# Mutating a nanobody against an archaeal FeoA-like protein

The target was the ferrous iron transporter FeoA-like domain-containing protein from a Thermoprotei archaeon.

Target sequence: MPSLSVNNKVFRITEVRGGLSLLQKLIPFGIYPGAKIKVLSIGRKGVLIEVNNSIVFLDNKIFSKIYYRG

Starting nanobody, numbered sequentially along the chain: EVQLVESGGGLVQPGGSLRLSCAASGVTFSDSIMGWFRQAPGKGREFVATHEMLSGSGRTNYADSVKGRFTISRDNAGNSVYLQMNSLRAEDTAVYYCLFVPGYSLGSGDMYAYWGQGTQVTVSS

Predicted complex (target, then binder):
């Protein structure tokens, strides 16, 4: 079974790589450098995160452009 | 240091207009995005609009709830963005926050989004 919800650890986005076009698509969801996220589930096709009081699914291509640290 | 100062909020009747301004200092605006979020009482911050701060051009994006009524624009000098709000409704009542998002990193993780202190908009008859 792919990894699921990691503990309730909160991470902070340090960088979003993908140019302004990707940022324009992610900002409405509250995803930008400095935003806090929780990783709820990690699957084969992508990651579920909690951000800005919402749950967002990011496919692996998009998630690979998001850098973060705890 | 990056500083963002919002202005232009106030009390207005439904159907009225307001123009918000956000002046930024302490940063070079090329390859960045500026924009607006809002927060109504008891709610989380909601996306309103963004503008790419590219030289000579820049794409805009709007929340569906404001399309056709709100227009984001920028100062040609690149230090300010504006939000023209027309046909205001009671549900537009909120504190409006200016946002600056860097489009690149210097590799240290020191570049993160900056928020203004907010300006109140109240739409009431």
């Amino acid at each position: 079974m792919p990894s699921l919800s990691v503990n309730n650890k909160v991470f902070r986005i340090t960088e979003v790589r993908g140019g302004l076009s990707l940022l324009q698509k992610l900002i409405p969801f509250g995803i930008y450098p400095g935003a806090k996220i929780k990783v709820l589930s990690i699957g084969r096709k992508g990651v579920l995160i909690e951000v800005n009081n919402s749950i967002v699914f990011l496919d692996n291509k998009i998630f690979s452009k998001i850098y973060y640290r705890g | 240091e990056v500083q963002l100062v919002e202005s232009g909020g106030g009390l207005v009747q439904p159907g009225g207009s307001l123009r918000l301004s956000c002046a930024a200092s302490g940063v070079t605006f090329s390859d960045s995005i500026m924009g607006w979020f809002r927060q109504a009482p008891g709610k989380g911050r909601e996306f309103v609009a963004t503008h790419e701060m590219l030289s000579g051009s820049g794409r805009t994006n709007y929340a569906d709830s404001v399309k056709g009524r709100f227009t984001i624009s920028r100062d040609n000098a690149g230090n300010s963005v504006y939000l023209q709000m027309n046909s205001l409704r009671a549900e537009d009542t909120a504190v409006y926050y200016c946002l600056f998002v860097p489009g690149y990193s210097l590799g240290s993780g020191d570049m993160y989004a900056y928020w203004g202190q907010g300006t109140q908009v109240t739409v009431s008859s």

All structures and effects on binding described here came from computational prediction rather than laboratory measurement.

## Step 1: p.Ala113Pro

Predicted affinity with p.Ala113Pro declined sharply from the reference, initially the starting nanobody. In CDR3, Ala113 had rested against target Tyr32 and shared a backbone hydrogen bond with target Pro33. The variant could not be placed reliably. Proline lacks an amide hydrogen and restricts the backbone, which probably disrupted that pairing.

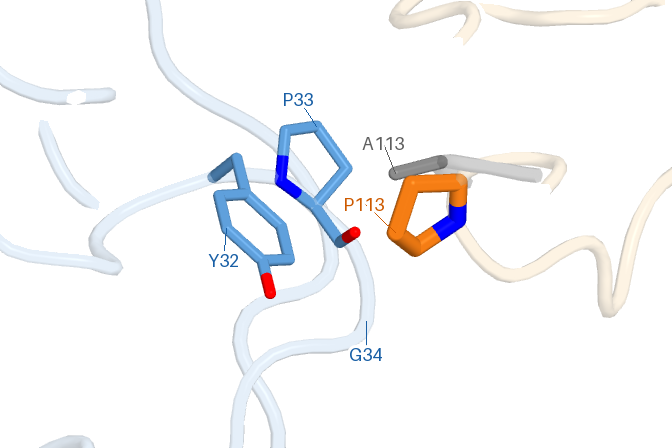
The p.Ala113Pro site, with the old side chain gray, the new one orange, and target Tyr32, Pro33 and Gly34 blue. Only one of the repeated predictions is pictured each time, with dashes for its possible hydrogen bonds; some don't hold up in repeat predictions, and the text doesn't count them.

## Step 2: p.Thr50Val + p.Ala113Met

The computed verdict on p.Thr50Val + p.Ala113Met was strongly destabilizing for binding. In CDR2, Thr50 had hydrogen-bonded to target Gln24 and touched target Ile27. Valine removed its hydroxyl, while methionine added bulk near target Tyr32. No dependable complex emerged, and either mutation could have been responsible.

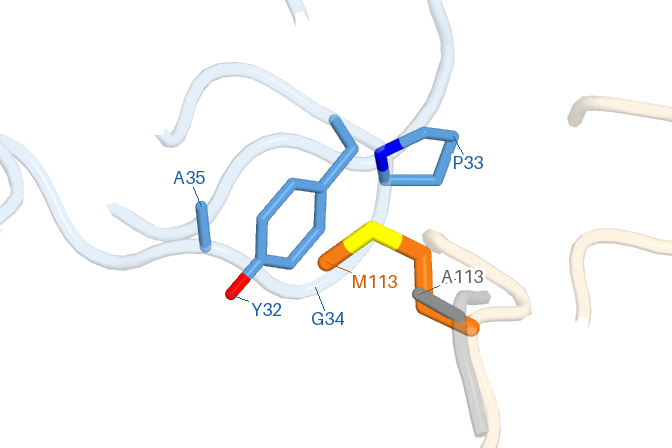
Mutation p.Ala113Met overlaid on the reference pose, near target Tyr32, Pro33 and Gly34.

## Step 3: p.Leu54Ile + p.Ser105Tyr

Together, p.Leu54Ile + p.Ser105Tyr greatly destabilized the modelled complex. CDR2 Leu54 had leaned on target Leu20, and CDR3 Ser105 on target Glu15. Altered branching or the large new ring may have spoiled the fit, but the variant's placement was too uncertain to tell.

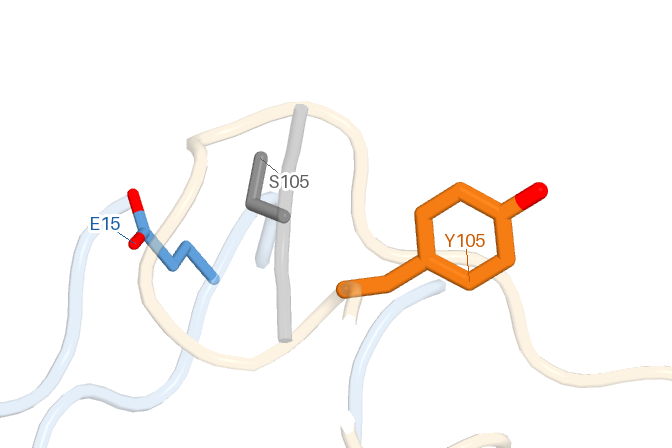
Mutation p.Ser105Tyr beside target Glu15.

## Step 4: p.Thr50Arg

With p.Thr50Arg, expected affinity fell far below the reference. No credible binding geometry remained. Arginine can donate hydrogen bonds, but its long, charged side chain probably suited the space beside target Gln24 and Ile27 poorly.

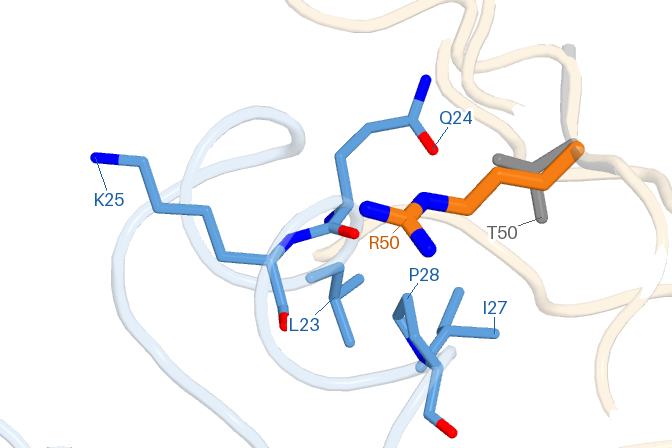
Mutation p.Thr50Arg superimposed on the reference pose, near target Gln24, Ile27 and Pro28.

## Step 5: p.Thr50Leu

The variant p.Thr50Leu was predicted to be severely destabilizing for binding. Its contacts could not be established. Leucine offered hydrophobic surface to target Ile27 but no side-chain hydrogen bond to target Gln24, suggesting that hydrophobicity alone was insufficient here.

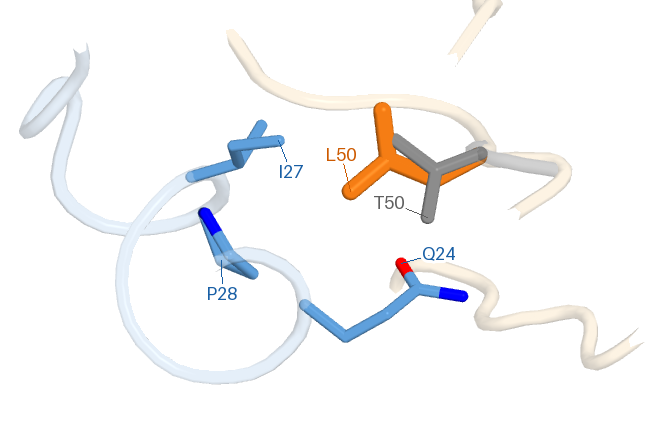
Mutation p.Thr50Leu laid onto the reference pose, with target Gln24, Ile27 and Pro28.

## Step 6: p.Met111Gln

Mutation p.Met111Gln left the predicted stability of the complex about unchanged. At this CDR3 position, methionine and glutamine both only brushed target Thr14 and Pro33, so the added polarity apparently mattered little. The reference kept methionine.

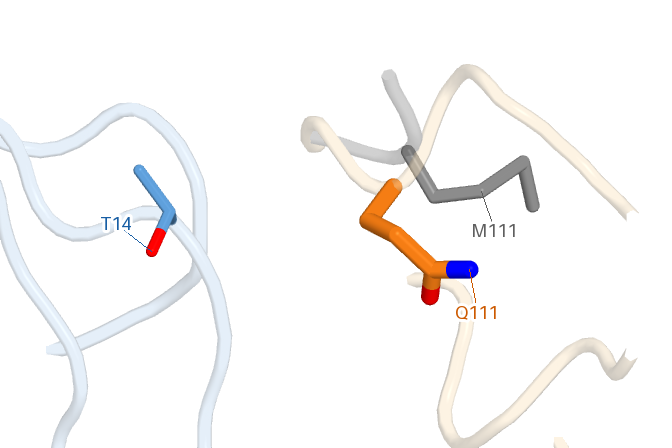
Mutation p.Met111Gln beside target Thr14.

## Step 7: p.Gly109Ala + p.Ala113Asn

Computed affinity for p.Gly109Ala + p.Ala113Asn dropped steeply from the reference. CDR3 position 109 made no persistent contact before or after. Binder Asn113 lost alanine's packing against target Tyr32 and its backbone bond to target Pro33, making it the likelier cause, although it was not tested alone.

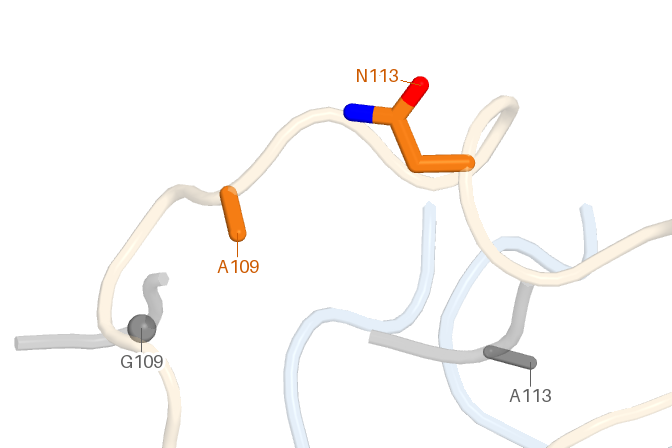
Mutations p.Gly109Ala + p.Ala113Asn, with the old binder laid onto the new pose and no target residue near enough to draw.

## Step 8: p.Thr50Phe

For p.Thr50Phe, the modelled verdict was heavily destabilizing for binding. The nanobody's position became uncertain. Phenylalanine removed the hydroxyl that had engaged target Gln24, and its ring may have crowded the target helix around Ile27.

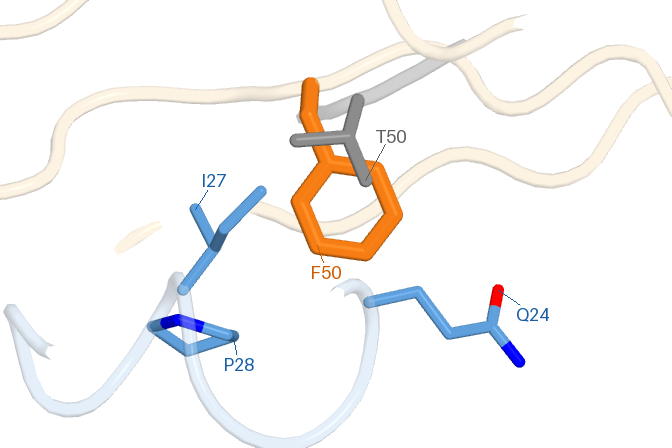
Mutation p.Thr50Phe with target Gln24, Ile27 and Pro28.

## Step 9: p.Leu54Lys + p.Ala113Asp

The pair p.Leu54Lys + p.Ala113Asp was predicted to destabilize the complex severely. Both mutations put charges where nonpolar side chains had met the target, at its Leu20 and Tyr32 respectively. Shielding either charge from water could have been costly, but no trustworthy structure was available to distinguish their effects.

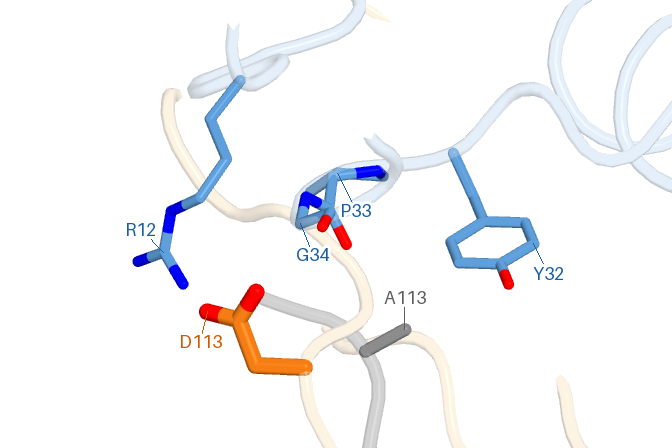
Mutation p.Ala113Asp overlaid on the reference pose, near target Arg12, Tyr32 and Pro33.

## Step 10: p.Ile33Phe

Predicted affinity with p.Ile33Phe showed a large decline from the reference. In CDR1, Ile33 had nestled among Leu20, Leu23, Gln24 and Ile27 of the target helix. The variant found no convincing placement, perhaps because a broad, rigid ring could not fit where isoleucine had.

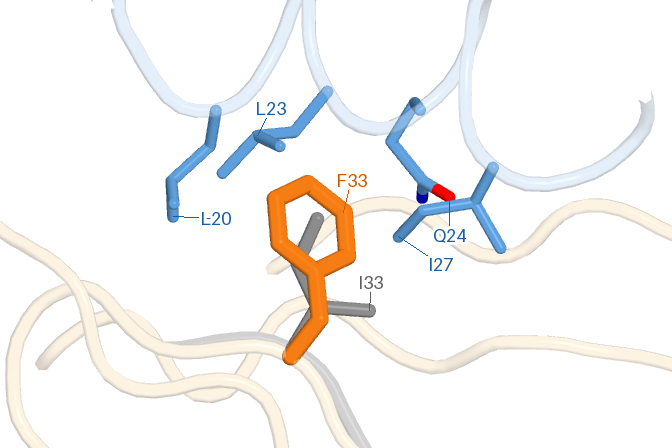
Mutation p.Ile33Phe laid onto the reference pose, among target Leu20, Leu23, Gln24 and Ile27.

## Step 11: p.Ser32Ala

The variant p.Ser32Ala was computed to be roughly neutral for binding. This CDR1 residue only grazed target Leu20 in either form, suggesting that its hydroxyl contributed little. The mutation was not retained.

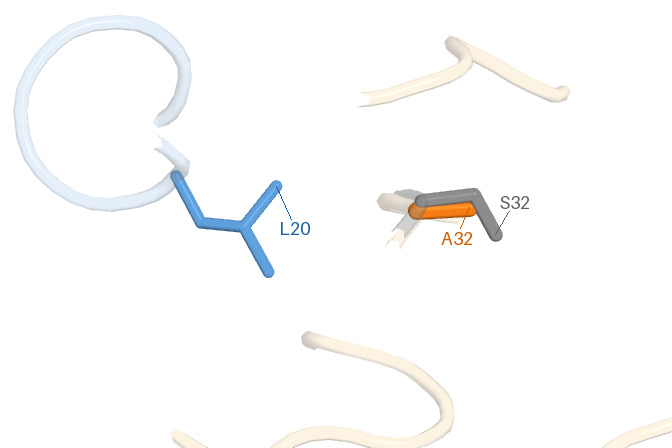
Mutation p.Ser32Ala beside target Leu20.

## Step 12: p.Ile33Ala + p.Tyr112Asn

Combining p.Ile33Ala + p.Tyr112Asn strongly destabilized the predicted complex. Alanine removed most of the side chain that had met the target helix, while asparagine replaced a CDR3 ring lying against target Arg12 and Pro33. Lost packing was a plausible cause, though the new contacts and each mutation's share remained unresolved.

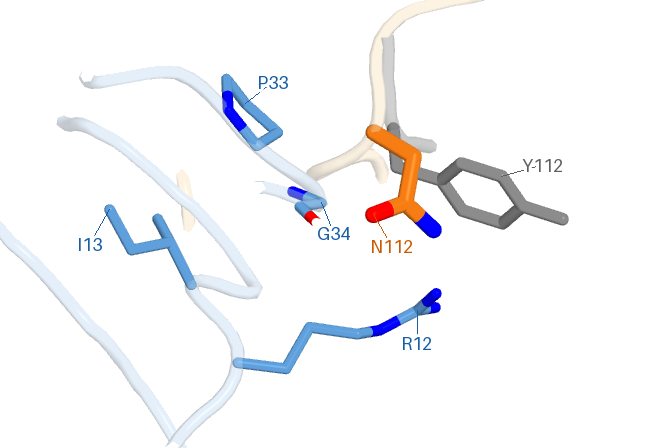
Mutation p.Tyr112Asn superimposed on the reference pose, near target Arg12 and Pro33.

## Step 13: p.Ser32Phe

Expected affinity with p.Ser32Phe improved over the reference. Like serine, phenylalanine made only glancing contact with target Leu20, and elsewhere binder Arg59 stopped packing against target Ser21. These contacts did not explain the gain. The variant became the new reference, carrying Phe32 forward.

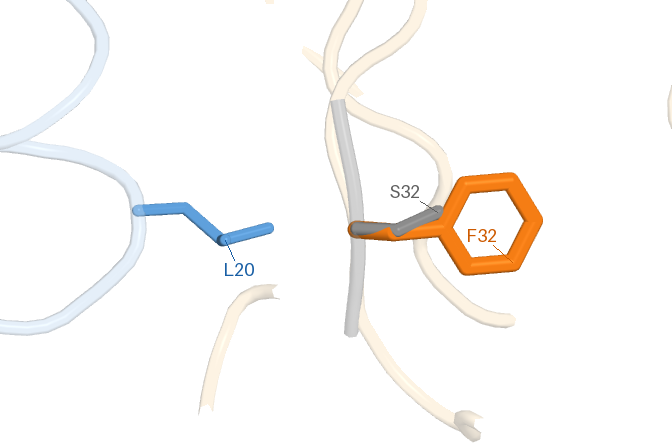
Mutation p.Ser32Phe beside target Leu20.

## Step 14: p.Thr50Gln + p.Leu54Val

The predicted verdict on p.Thr50Gln + p.Leu54Val was strongly destabilizing for binding. No reliable arrangement was found. Glutamine, although polar, may have been too long to reproduce threonine's bond to target Gln24, or valine too short to reach target Leu20.

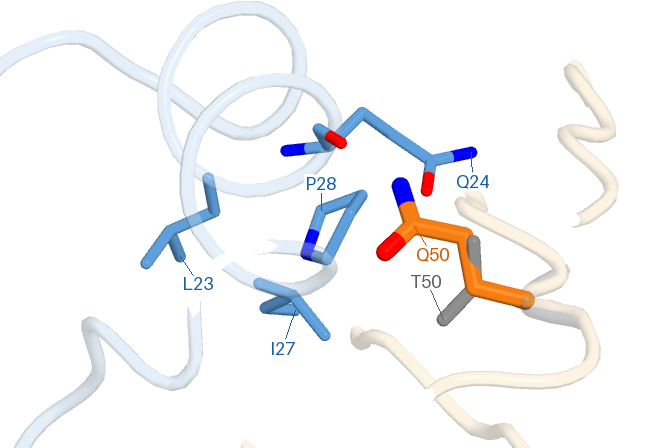
Mutation p.Thr50Gln overlaid on the reference pose, near target Gln24, Ile27 and Pro28.

## Step 15: p.Tyr112Ser + p.Ala113Ser

Together, p.Tyr112Ser + p.Ala113Ser stabilized the modelled complex. Binder Ser112 gave up tyrosine's packing against target Arg12 and only skimmed target Arg12, Pro33 and Gly34. Binder Ser113 kept the contact with target Tyr32 and the backbone pairing with target Pro33, and added a side-chain hydrogen bond to that proline's backbone. Binder Leu99 also gained contact with target Tyr32.

Serine at 113 was plausibly small enough to add a bond without disturbing the pairing, but neither mutation was isolated. Both joined Phe32 in the new reference.

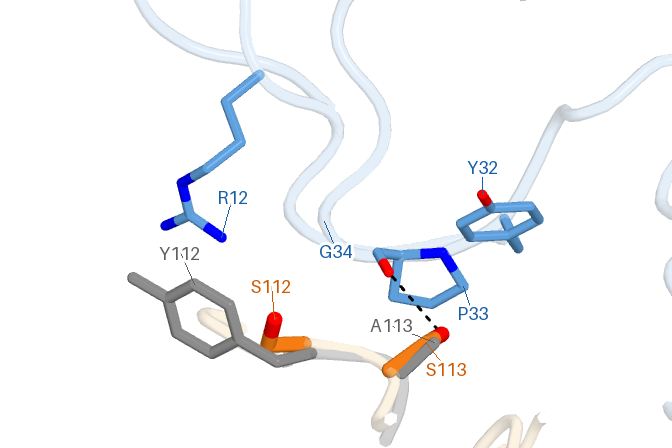
Mutations p.Tyr112Ser + p.Ala113Ser with target Arg12, Tyr32, Pro33 and Gly34.

## Step 16: p.Gly109Leu

Computed affinity with p.Gly109Leu declined from the reference. By now, the backbone of binder Gly109 formed a hydrogen bond to Thr14 on a target strand. Leucine lost that bond and scarcely reached the threonine, possibly because the loop's shape depended on glycine's flexibility.

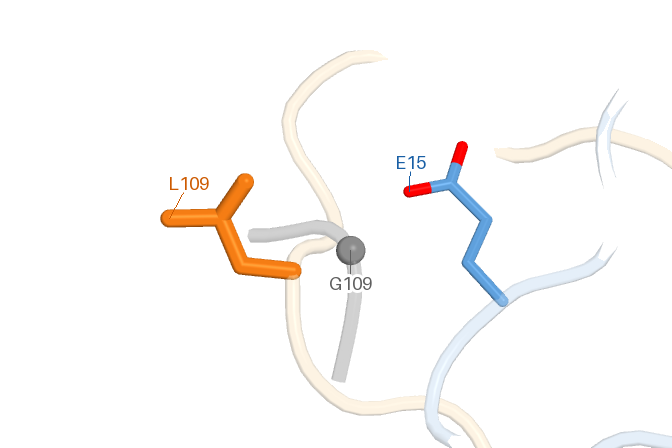
Mutation p.Gly109Leu near target Glu15.

## Step 17: p.Thr50Ile + p.Pro102Gly

The variant p.Thr50Ile + p.Pro102Gly was predicted to be highly destabilizing for binding. Isoleucine lay against target Gln24, Ile27 and Pro28 but lost threonine's hydrogen bond. In CDR3, Pro102 had lightly touched target Leu23 and Pro33, whereas glycine brushed target Leu20 and Leu23.

Elsewhere, binder Phe47 and Glu52 lost their packing against target Ile27 and Leu20 respectively, and binder Arg59 lost its backbone bond to target Gln24. The missing hydroxyl, a looser loop or both may have shifted the interface.

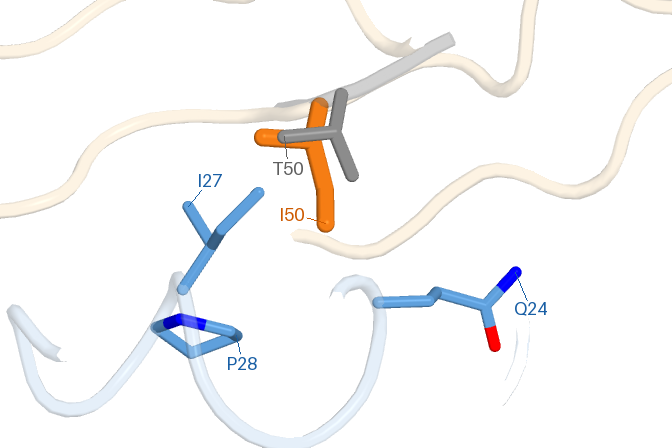
Mutation p.Thr50Ile with target Gln24, Ile27 and Pro28.

## Step 18: p.Ile33Tyr

Mutation p.Ile33Tyr greatly destabilized the computed complex. Isoleucine's fit against target Leu20, Leu23, Gln24 and Ile27 gave way to an uncertain pose. As with phenylalanine, the ring was probably too bulky for this site.

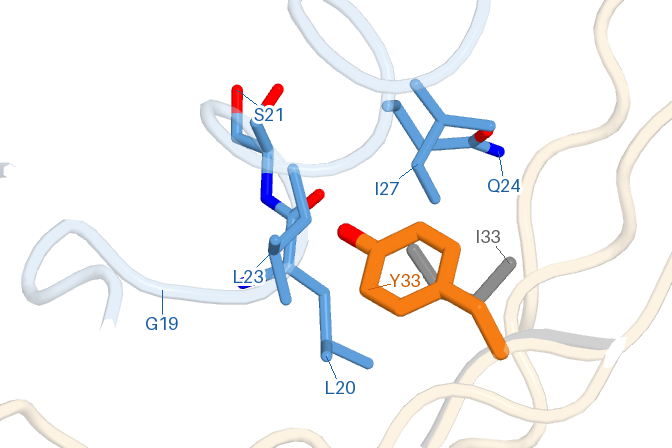
Mutation p.Ile33Tyr laid onto the reference pose, among target Leu20, Leu23, Gln24 and Ile27.

## Step 19: p.Pro102Leu

With p.Pro102Leu, predicted affinity fell far below the reference. Both side chains barely reached target Leu23 and Pro33, but contacts changed across CDR3. Binder Ser105 and Ser112 gained packing against target Glu15 and Pro33 respectively. Meanwhile, binder Leu99 lost its packing against target Tyr32, binder Asp110 its salt bridge to target Arg69, and binder Met111 its backbone bond to target Arg12. Proline's rigidity may therefore have positioned the rest of the loop.

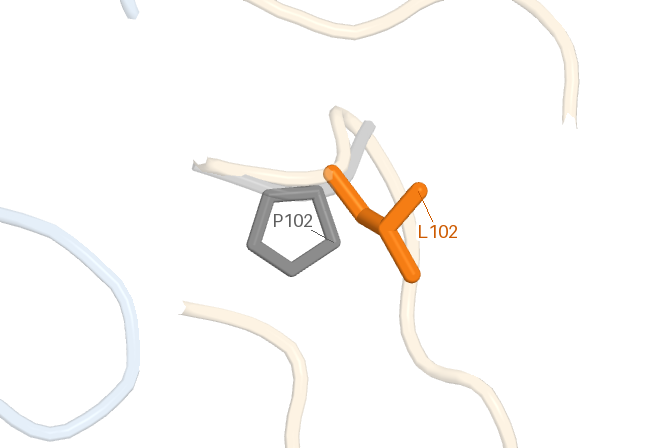
Mutation p.Pro102Leu, with no target residue near enough to draw.

## The resulting nanobody

The best design carried p.Ser32Phe + p.Tyr112Ser + p.Ala113Ser. It was predicted to bind far better than the start, with a confidently modelled interface.

Final sequence: EVQLVESGGGLVQPGGSLRLSCAASGVTFSDFIMGWFRQAPGKGREFVATHEMLSGSGRTNYADSVKGRFTISRDNAGNSVYLQMNSLRAEDTAVYYCLFVPGYSLGSGDMSSYWGQGTQVTVSS

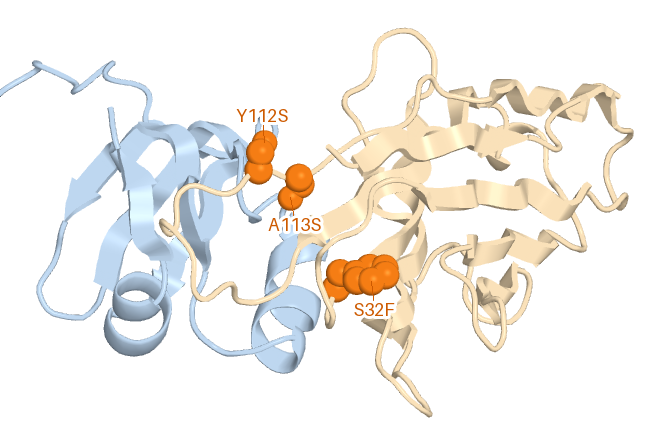
The whole final complex, with the target pale blue, the binder pale orange, and side chains differing from the start as orange spheres.

## What the predictions favored

Against the target helix, the predictions favored closely fitting hydrophobic side chains, with hydrogen bonds around target Gln24. Binder position 33 suited aliphatic isoleucine, and position 50 suited compact, hydroxyl-bearing threonine. Binder Phe37 and Phe47 covered target Ile27, while binder Leu54 met target Leu20.

At the target's Tyr32–Pro33 loop, they favored a small residue at binder position 113 that preserved the backbone pairing, with serines at both 112 and 113 faring best. Binder Leu99, Val101 and Trp115 added packing against target Tyr32. Along the target strands, binder Gly109 and Met111 supplied backbone bonds, and acidic binder Asp110 paired with target Arg12 and Arg69. Binder Pro102 and Phe32 were preferred despite little direct contact, the former probably for loop shape and the latter for reasons that remained unclear.

The predictions argued against aromatic rings at binder position 33, larger side chains at 50, proline at 113, and leucine at 102 or 109. Methionine, asparagine and aspartate at 113 also looked best avoided, although each was tested only alongside another mutation.